Designing a minibinder for the phosphatase NudJ

This site on NudJ, a phosphatase from Gammaproteobacteria, poses a problem of mixed chemistry. Nonpolar and aromatic side chains on its strands and helices lie among acidic and basic ones. A binder has to cover the greasy surface without stranding charged groups away from water or a partner.

The target sequence: MSYRSGQFWQPDVTVATVVERDGLLLMVEERVAGNAVFNQPAGHLEPDESIVQAAIRETLEETGWQVEPQAFIGAYQWAAPESGRHYLRMAFAAAPVAHVPERGLDEGIIAAHWLSPDAIQALSERHRSPLVWRTVRDYLDGRRHPLSILQSL

The starting binder, 64 residues long: MEFPLAGLSPEEVAKFFRIKDDVIDNPDATDEDILAVLRKHFPDDTDEDYERLLAAAREYRAQR

A model of the two together, with the target as the first chain:
Amino acid sequence: MSYRSGQFWQPDVTVATVVERDGLLLMVEERVAGNAVFNQPAGHLEPDESIVQAAIRETLEETGWQVEPQAFIGAYQWAAPESGRHYLRMAFAAAPVAHVPERGLDEGIIAAHWLSPDAIQALSERHRSPLVWRTVRDYLDGRRHPLSILQSL
Amino acid sequence: MEFPLAGLSPEEVAKFFRIKDDVIDNPDATDEDILAVLRKHFPDDTDEDYERLLAAAREYRAQR
Repeated sequence: MSYRSGQFWQPDVTVATVVERDGLLLMVEERVAGNAVFNQPAGHLEPDESIVQAAIRETLEETGWQVEPQAFIGAYQWAAPESGRHYLRMAFAAAPVAHVPERGLDEGIIAAHWLSPDAIQALSERHRSPLVWRTVRDYLDGRRHPLSILQSL
Repeated sequence: MEFPLAGLSPEEVAKFFRIKDDVIDNPDATDEDILAVLRKHFPDDTDEDYERLLAAAREYRAQR
């Protein structure tokens, strides 16, 4: 258990977006420890932003897509067995608004791809974590909550 | 513009990404280089199978 002085233990708080266009989902191919792996557009919550703002920011940074979040899919906890890191992922459904390809992609991002759910499943050995498929499955099962469930005071 | 991977089956997408690091992402790779890698990794595929993946690789590379 790791604490900062005067603080409790904290997980890695992350956001992720499921962005659908014409039956395809937006996926990120990235290099992790020498391997090309697949994830939703995703990343850590930063200071001074809301969770919804983080989802928009990470999607733009990793894929060049501006998106409009439409629903909260869910919060997922996962303790990675090899690293020991504990993730709290907050996943959103979002609509694509505009593509800004000239901005370039973040370091470590190989490319963004629009993939069918079946193609994402066929790539399962290259998913970054079990959260990748669970997020897709729950999205396809229609899991949606209003964004108002999340409040930024 | 047609997305090059949208016309591939799930198995074909998996094959595409299996060879992507080796040859498709190499800007100096020729069509013959791509075909050679496809035959090495998927020796039981048909010529039509190779042509489908080569066409997807060409379209993908043209968009980069």

All structures and binding outcomes here are computed predictions, with no affinity measurements behind them. Each candidate is made from, and compared with, the best design so far, called the template. Mutations always refer to the binder.

What happens when the starting binder takes E11K and R18D, both in its first helix?

Result: Predicted binding is essentially unchanged, and the template stays. Binder R18 only grazes target R126, whereas D18 forms a salt bridge with it. Position 11 makes no lasting contact as either residue. The new charge pair brings no evident net gain.

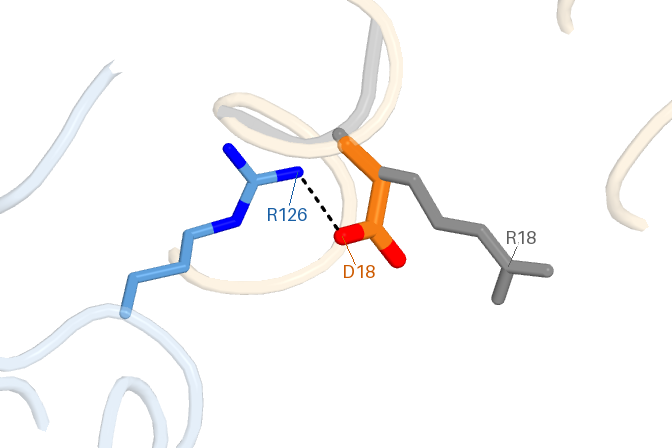
R18D beside target R126, with the old side chain gray, the new one orange and target residues blue. The close-ups each come from a single predicted structure, whose polar contacts are dashed; the text goes by what most predictions agree on, which may be fewer bonds.

How does K20A, in the first helix, fare?

Result: Predicted binding is sharply reduced. Binder K20 lies against target E29 and forms a salt bridge with it. Alanine has neither the reach nor the charge to do this, and the candidate cannot be placed reliably on the target.

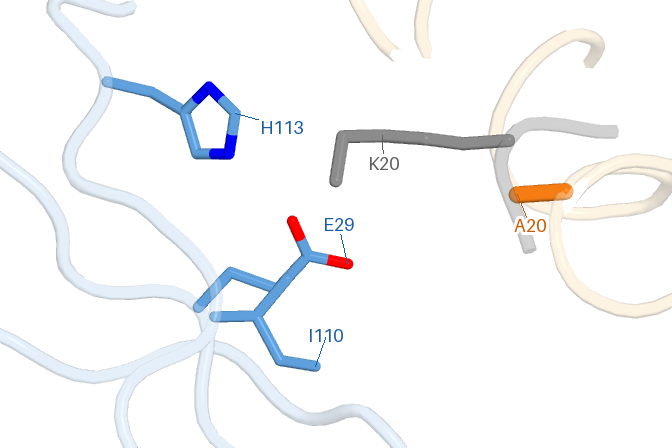
K20A with target E29, I110 and H113.

And what about K20Q?

Result: Again, predicted binding is greatly reduced, with no dependable binding mode. Glutamine is long and polar but neutral. Taken with the alanine result, this suggests that target E29 needs a positive partner.

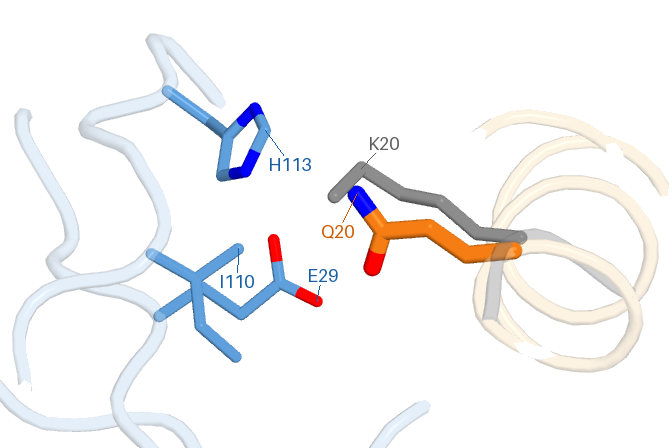
K20Q, laid onto the earlier design's pose, with target E29, I110 and H113.

What follows from A6V, in the opening loop, together with F17H?

Result: The pair leaves predicted binding much reduced. Binder A6 has no regular contact, but F17 nestles among target E29, F38, H113 and L123, with a backbone hydrogen bond to R126. The candidate's placement is uncertain. A smaller, more polar ring may suit this pocket poorly, though the two mutations are not separated.

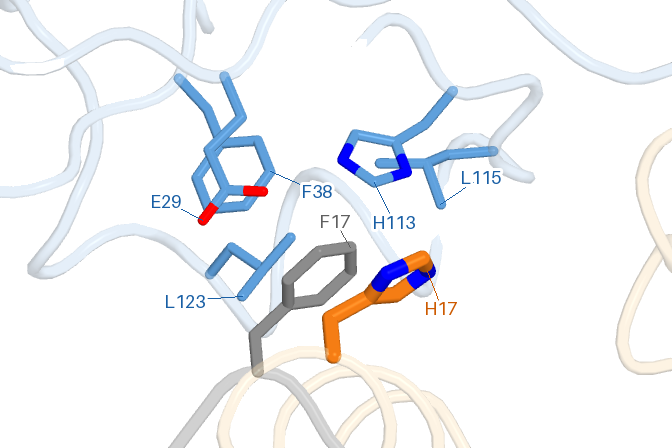
F17H among target E29, F38, H113, L115 and L123.

How do Y60G and R64I, near the binder's C-terminus, affect it?

Result: Predicted binding is reduced. Binder Y60, in the third helix, rests against target H113, while R64 brushes I110 and A111. Neither replacement keeps a stable contact, and a new hydrogen bond from binder E2 to target W114 apparently fails to compensate. Glycine may also loosen the helix.

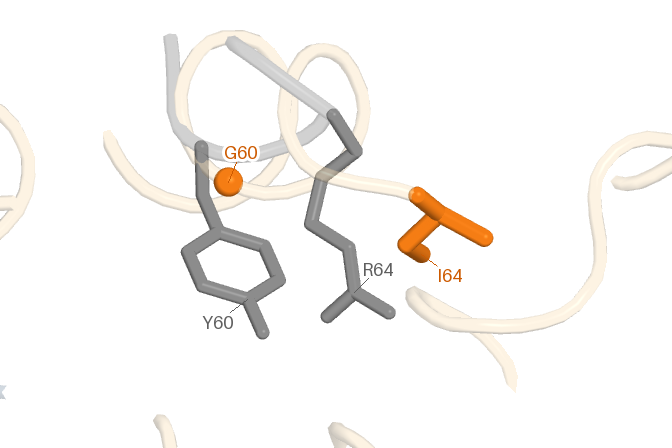
Y60G and R64I, with the old binder laid onto the new pose and no target residue close enough to draw.

What do P10T and V13D do in the first helix?

Result: Predicted binding is heavily reduced. Binder P10 touches target D118 and A119, and V13 also meets A119. No reliable arrangement emerges for the candidate. Aspartate brings charge to a nonpolar contact near an acidic residue, a plausible cost, but losing proline could matter too.

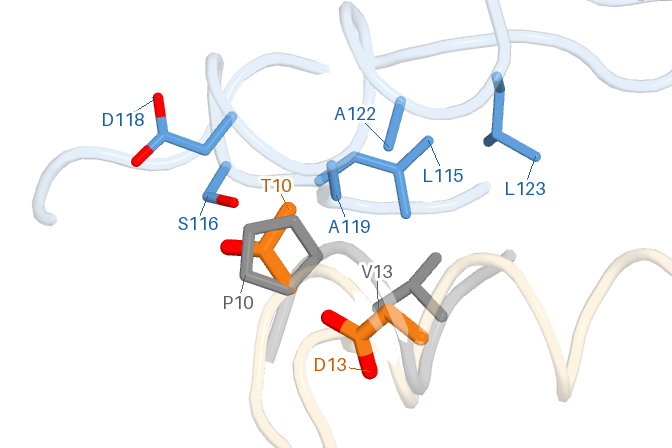
P10T and V13D facing target L115, D118, A119, A122 and L123.

What if F17M is combined with K20H?

Result: The outcome is far lower predicted binding, without a trustworthy model of the complex. Binder F17 loses its ring, and K20 gives way to a shorter, mostly neutral partner for target E29. Given the earlier substitutions of K20, histidine alone might explain this.

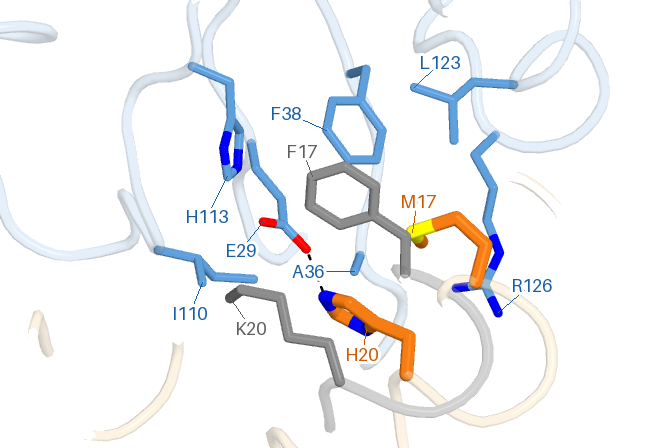
F17M and K20H with target E29, F38, H113, L123 and R126.

How does the opening loop respond to F3Y and L5W?

Result: Predicted binding is improved, and this candidate becomes the template. Binder F3 lies against target W114, whereas Y3 meets L24. L5 hardly reaches target H113 and L115, but the larger W5 settles against both. Broader coverage may help, although neither mutation can be credited alone.

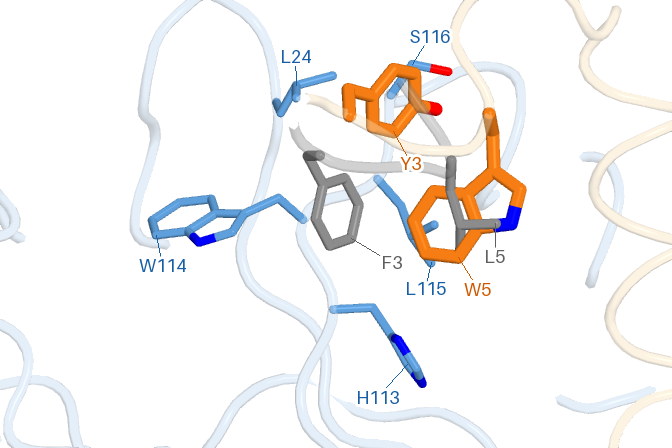
F3Y and L5W near target L24, H113, W114 and L115.

What does M1Q do to the new template?

Result: Predicted binding is about unchanged, so the template is kept. Neither methionine nor glutamine at the binder's tip engages the target consistently in these models.

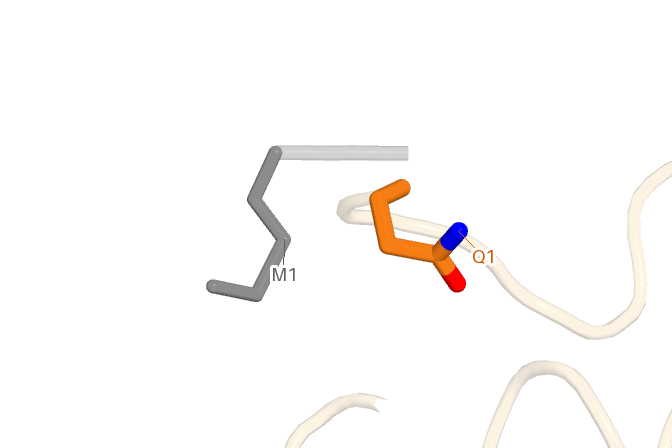
M1Q, with the old binder laid onto the new pose and no target residue close enough to draw.

What comes of pairing F17M with R18M?

Result: There is little change in predicted binding, and neither mutation is kept. Binder M17 retains target F38, H113 and L123 but gives up E29, L115 and the backbone hydrogen bond to R126. M18 takes over that bond and lies along L123, E125 and R126, where R18 only skims R126. Binder K20 and D21 gain contacts with target H113 and A36 respectively, while Y60 leaves H113. Gains and losses seem to balance.

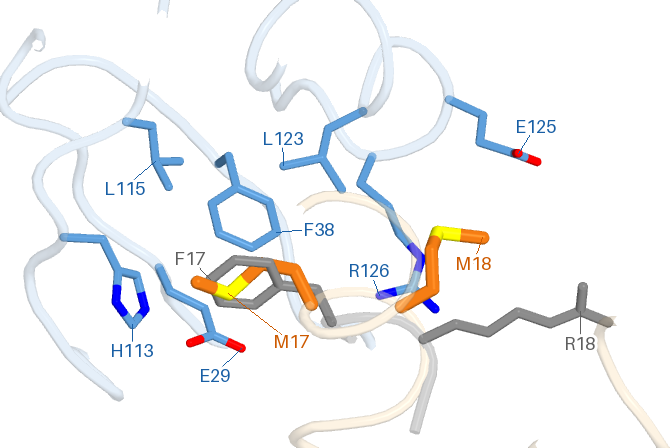
F17M and R18M with target F38, H113, L123, E125 and R126.

What is the effect of E12D in the first helix?

Result: Predicted binding is reduced. Neither residue has a persistent target contact, so the contacts offer no explanation. Aspartate generally favors helices less than glutamate does, which could play a part.

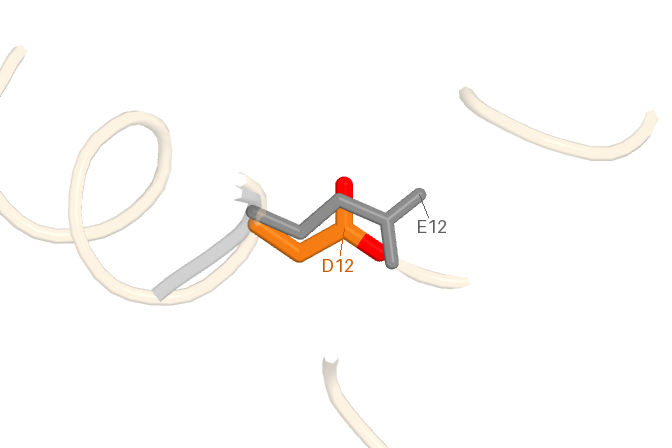
E12D, with no target residue close enough to draw.

How do E11K and A14V perform together?

Result: Predicted binding comes out reduced. Binder position 11 loses a faint contact with target A122. V14 touches A122 and L123 just as A14 does, but the backbone hydrogen bond from binder F17 to target R126 disappears. The branched valine may crowd the helix against the target, though E11K could contribute.

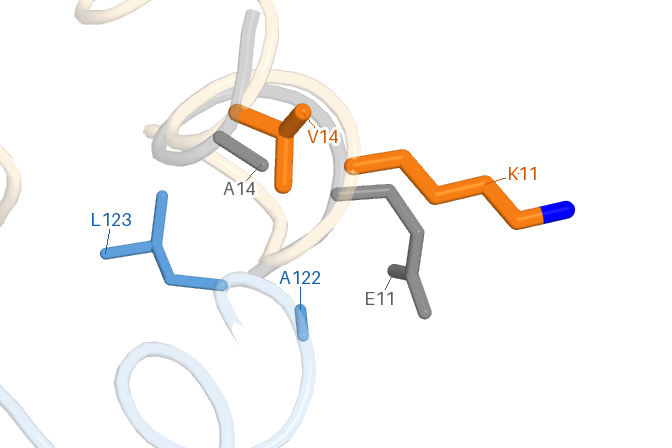
A14V and E11K with target A122 and L123.

What about F17W with D21T?

Result: Predicted binding is reduced by a wide margin, and the candidate has no well-defined position on the target. Tryptophan may be too bulky for the pocket binder F17 occupies, and threonine cannot reproduce the salt bridge from binder D21 to target R31. Either could be responsible.

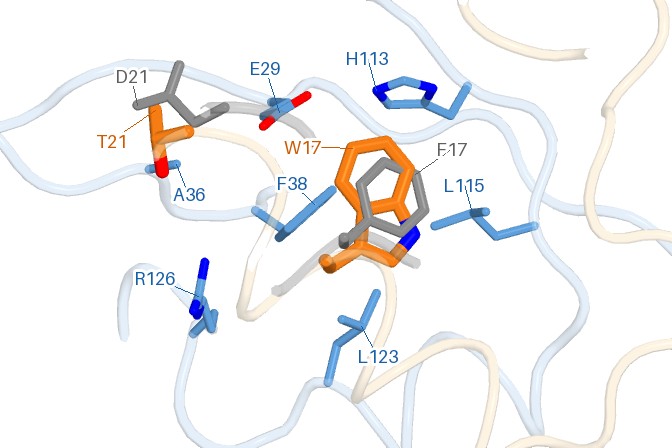
F17W and D21T with target E29, A36, F38, H113, L123 and R126.

What happens with A14R alone?

Result: This mutation reduces predicted binding. Binder R14 still touches target A122 but loses the contact alanine makes with L123. Together with the valine candidate, it suggests that this close, nonpolar spot suits a small side chain.

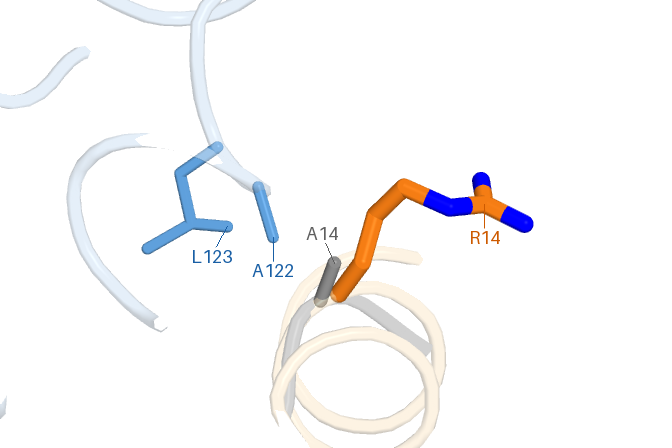
A14R beside target A122 and L123.

How does F17Y, which adds a hydroxyl to the ring, turn out?

Result: A large reduction in predicted binding follows, and the binding mode becomes uncertain. Binder F17 sits among target E29, F38, H113, L115 and L123. Because this mutation comes alone, the cost belongs to the hydroxyl, which probably lacks room or a suitable partner there.

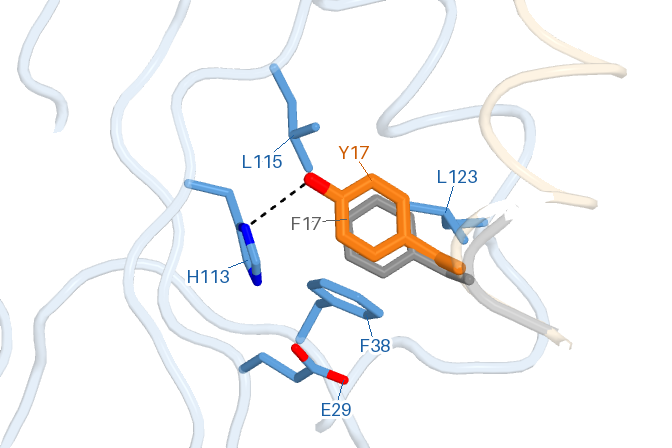
F17Y among target E29, F38, H113, L115 and L123.

What do V13I and Y60W bring?

Result: With these two, predicted binding is reduced. Binder I13 keeps valine's contact with target A119, and W60 adds A111 to tyrosine's contact with H113. The contacts do not account for the decline, a reminder that touching more need not mean fitting better.

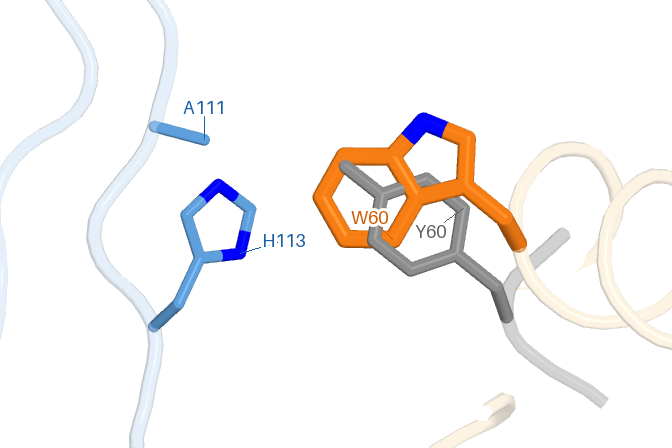
Y60W beside target A111 and H113.

What does D21E, in the first helix, change?

Result: Predicted binding is improved, and E21 enters the template. Both acids form a salt bridge with target R31, and binder R64 now also hydrogen bonds to target H113. Glutamate's extra methylene may let the charges meet more comfortably, and it generally suits a helix better.

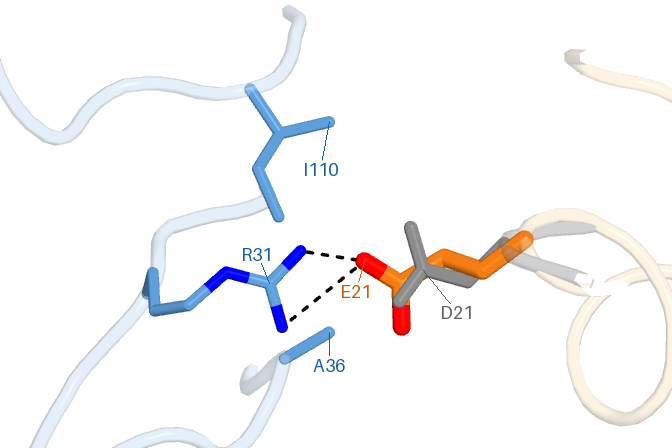
D21E with target R31, A36 and I110.

How does this template take F17L and E21M?

Result: Its predicted binding is reduced. Binder L17 keeps target F38, H113, L115 and L123 but loses E29 and the backbone bond to R126, which binder R18 picks up. M21 trades the salt bridge for packing against target R31, N35, A36 and I110. Binder P10 and A14 gain contacts with target A119 and L123 respectively, while Y60 and R64 let go of H113. The added packing apparently does not repay these losses.

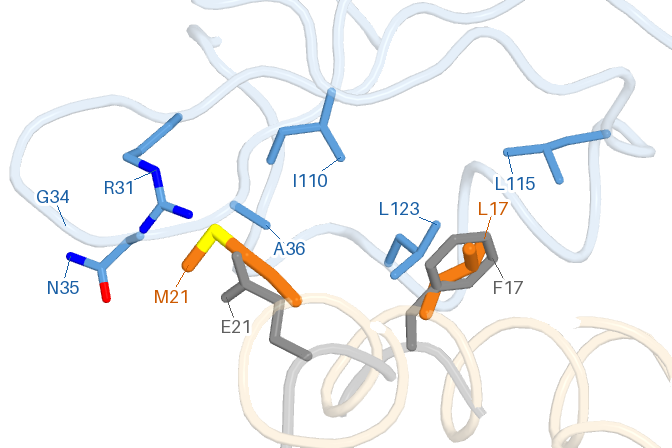
F17L and E21M with target R31, N35, A36, I110, L115 and L123.

What happens with W5L, restoring the original loop residue, plus E59L in the third helix?

Result: Predicted binding is improved, and both mutations are carried forward. Binder W5 lies against target H113 and L115, whereas L5 only grazes L115. Position 59 has no stable contact either way. Binder Y3 now touches and hydrogen bonds to target D22, and K20 gains packing with target E29. Meanwhile binder A14, F17 and R64 lose their links to target A122, L115 and H113 respectively. The smaller leucine may let the loop resettle, or L59 may act through the binder's fold; this candidate cannot distinguish them.

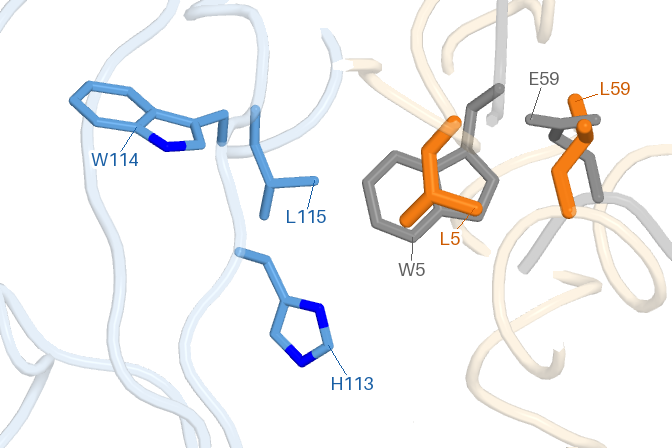
W5L and E59L, with target H113, W114 and L115.

That candidate is the best design overall: MEYPLAGLSPEEVAKFFRIKEDVIDNPDATDEDILAVLRKHFPDDTDEDYERLLAAARLYRAQR

It differs from the start by F3Y, D21E and E59L. Its predicted binding is greatly improved over the starting binder's, and its interface is modelled with confidence.

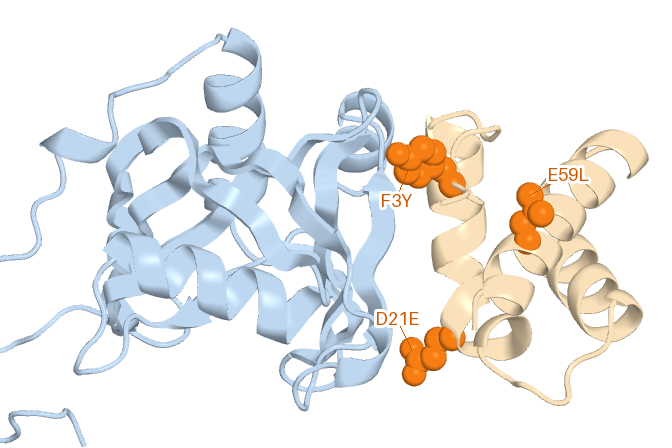
The final complex, with the target pale blue, the binder pale orange and side chains that differ from the start as orange spheres.

For this target, the predictions favor a nonpolar anchor with charge pairs beside it. Binder F17 fills the pocket by target F38, H113 and L123; methionine is tolerated there alongside M18. Binder K20 supplies a positive charge for target E29, and E21 a negative one for R31. Compact, nonpolar P10, V13 and A14 suit the target helix running from D118 to L123. In the final model, binder Y3 hydrogen bonds to target R21 and D22 while touching L24 and W114, M1 meets target R21 and W65, and Y60 rests against target H113.

The predictions argue against removing the charge at binder position 20, putting tyrosine at 17, enlarging 14 or shortening E12 to aspartate. Candidates with histidine or tryptophan at 17, aspartate at 13, a neutral residue at 21, or glycine or tryptophan at 60 also show reduced predicted binding, though each carries a second mutation that may share the blame.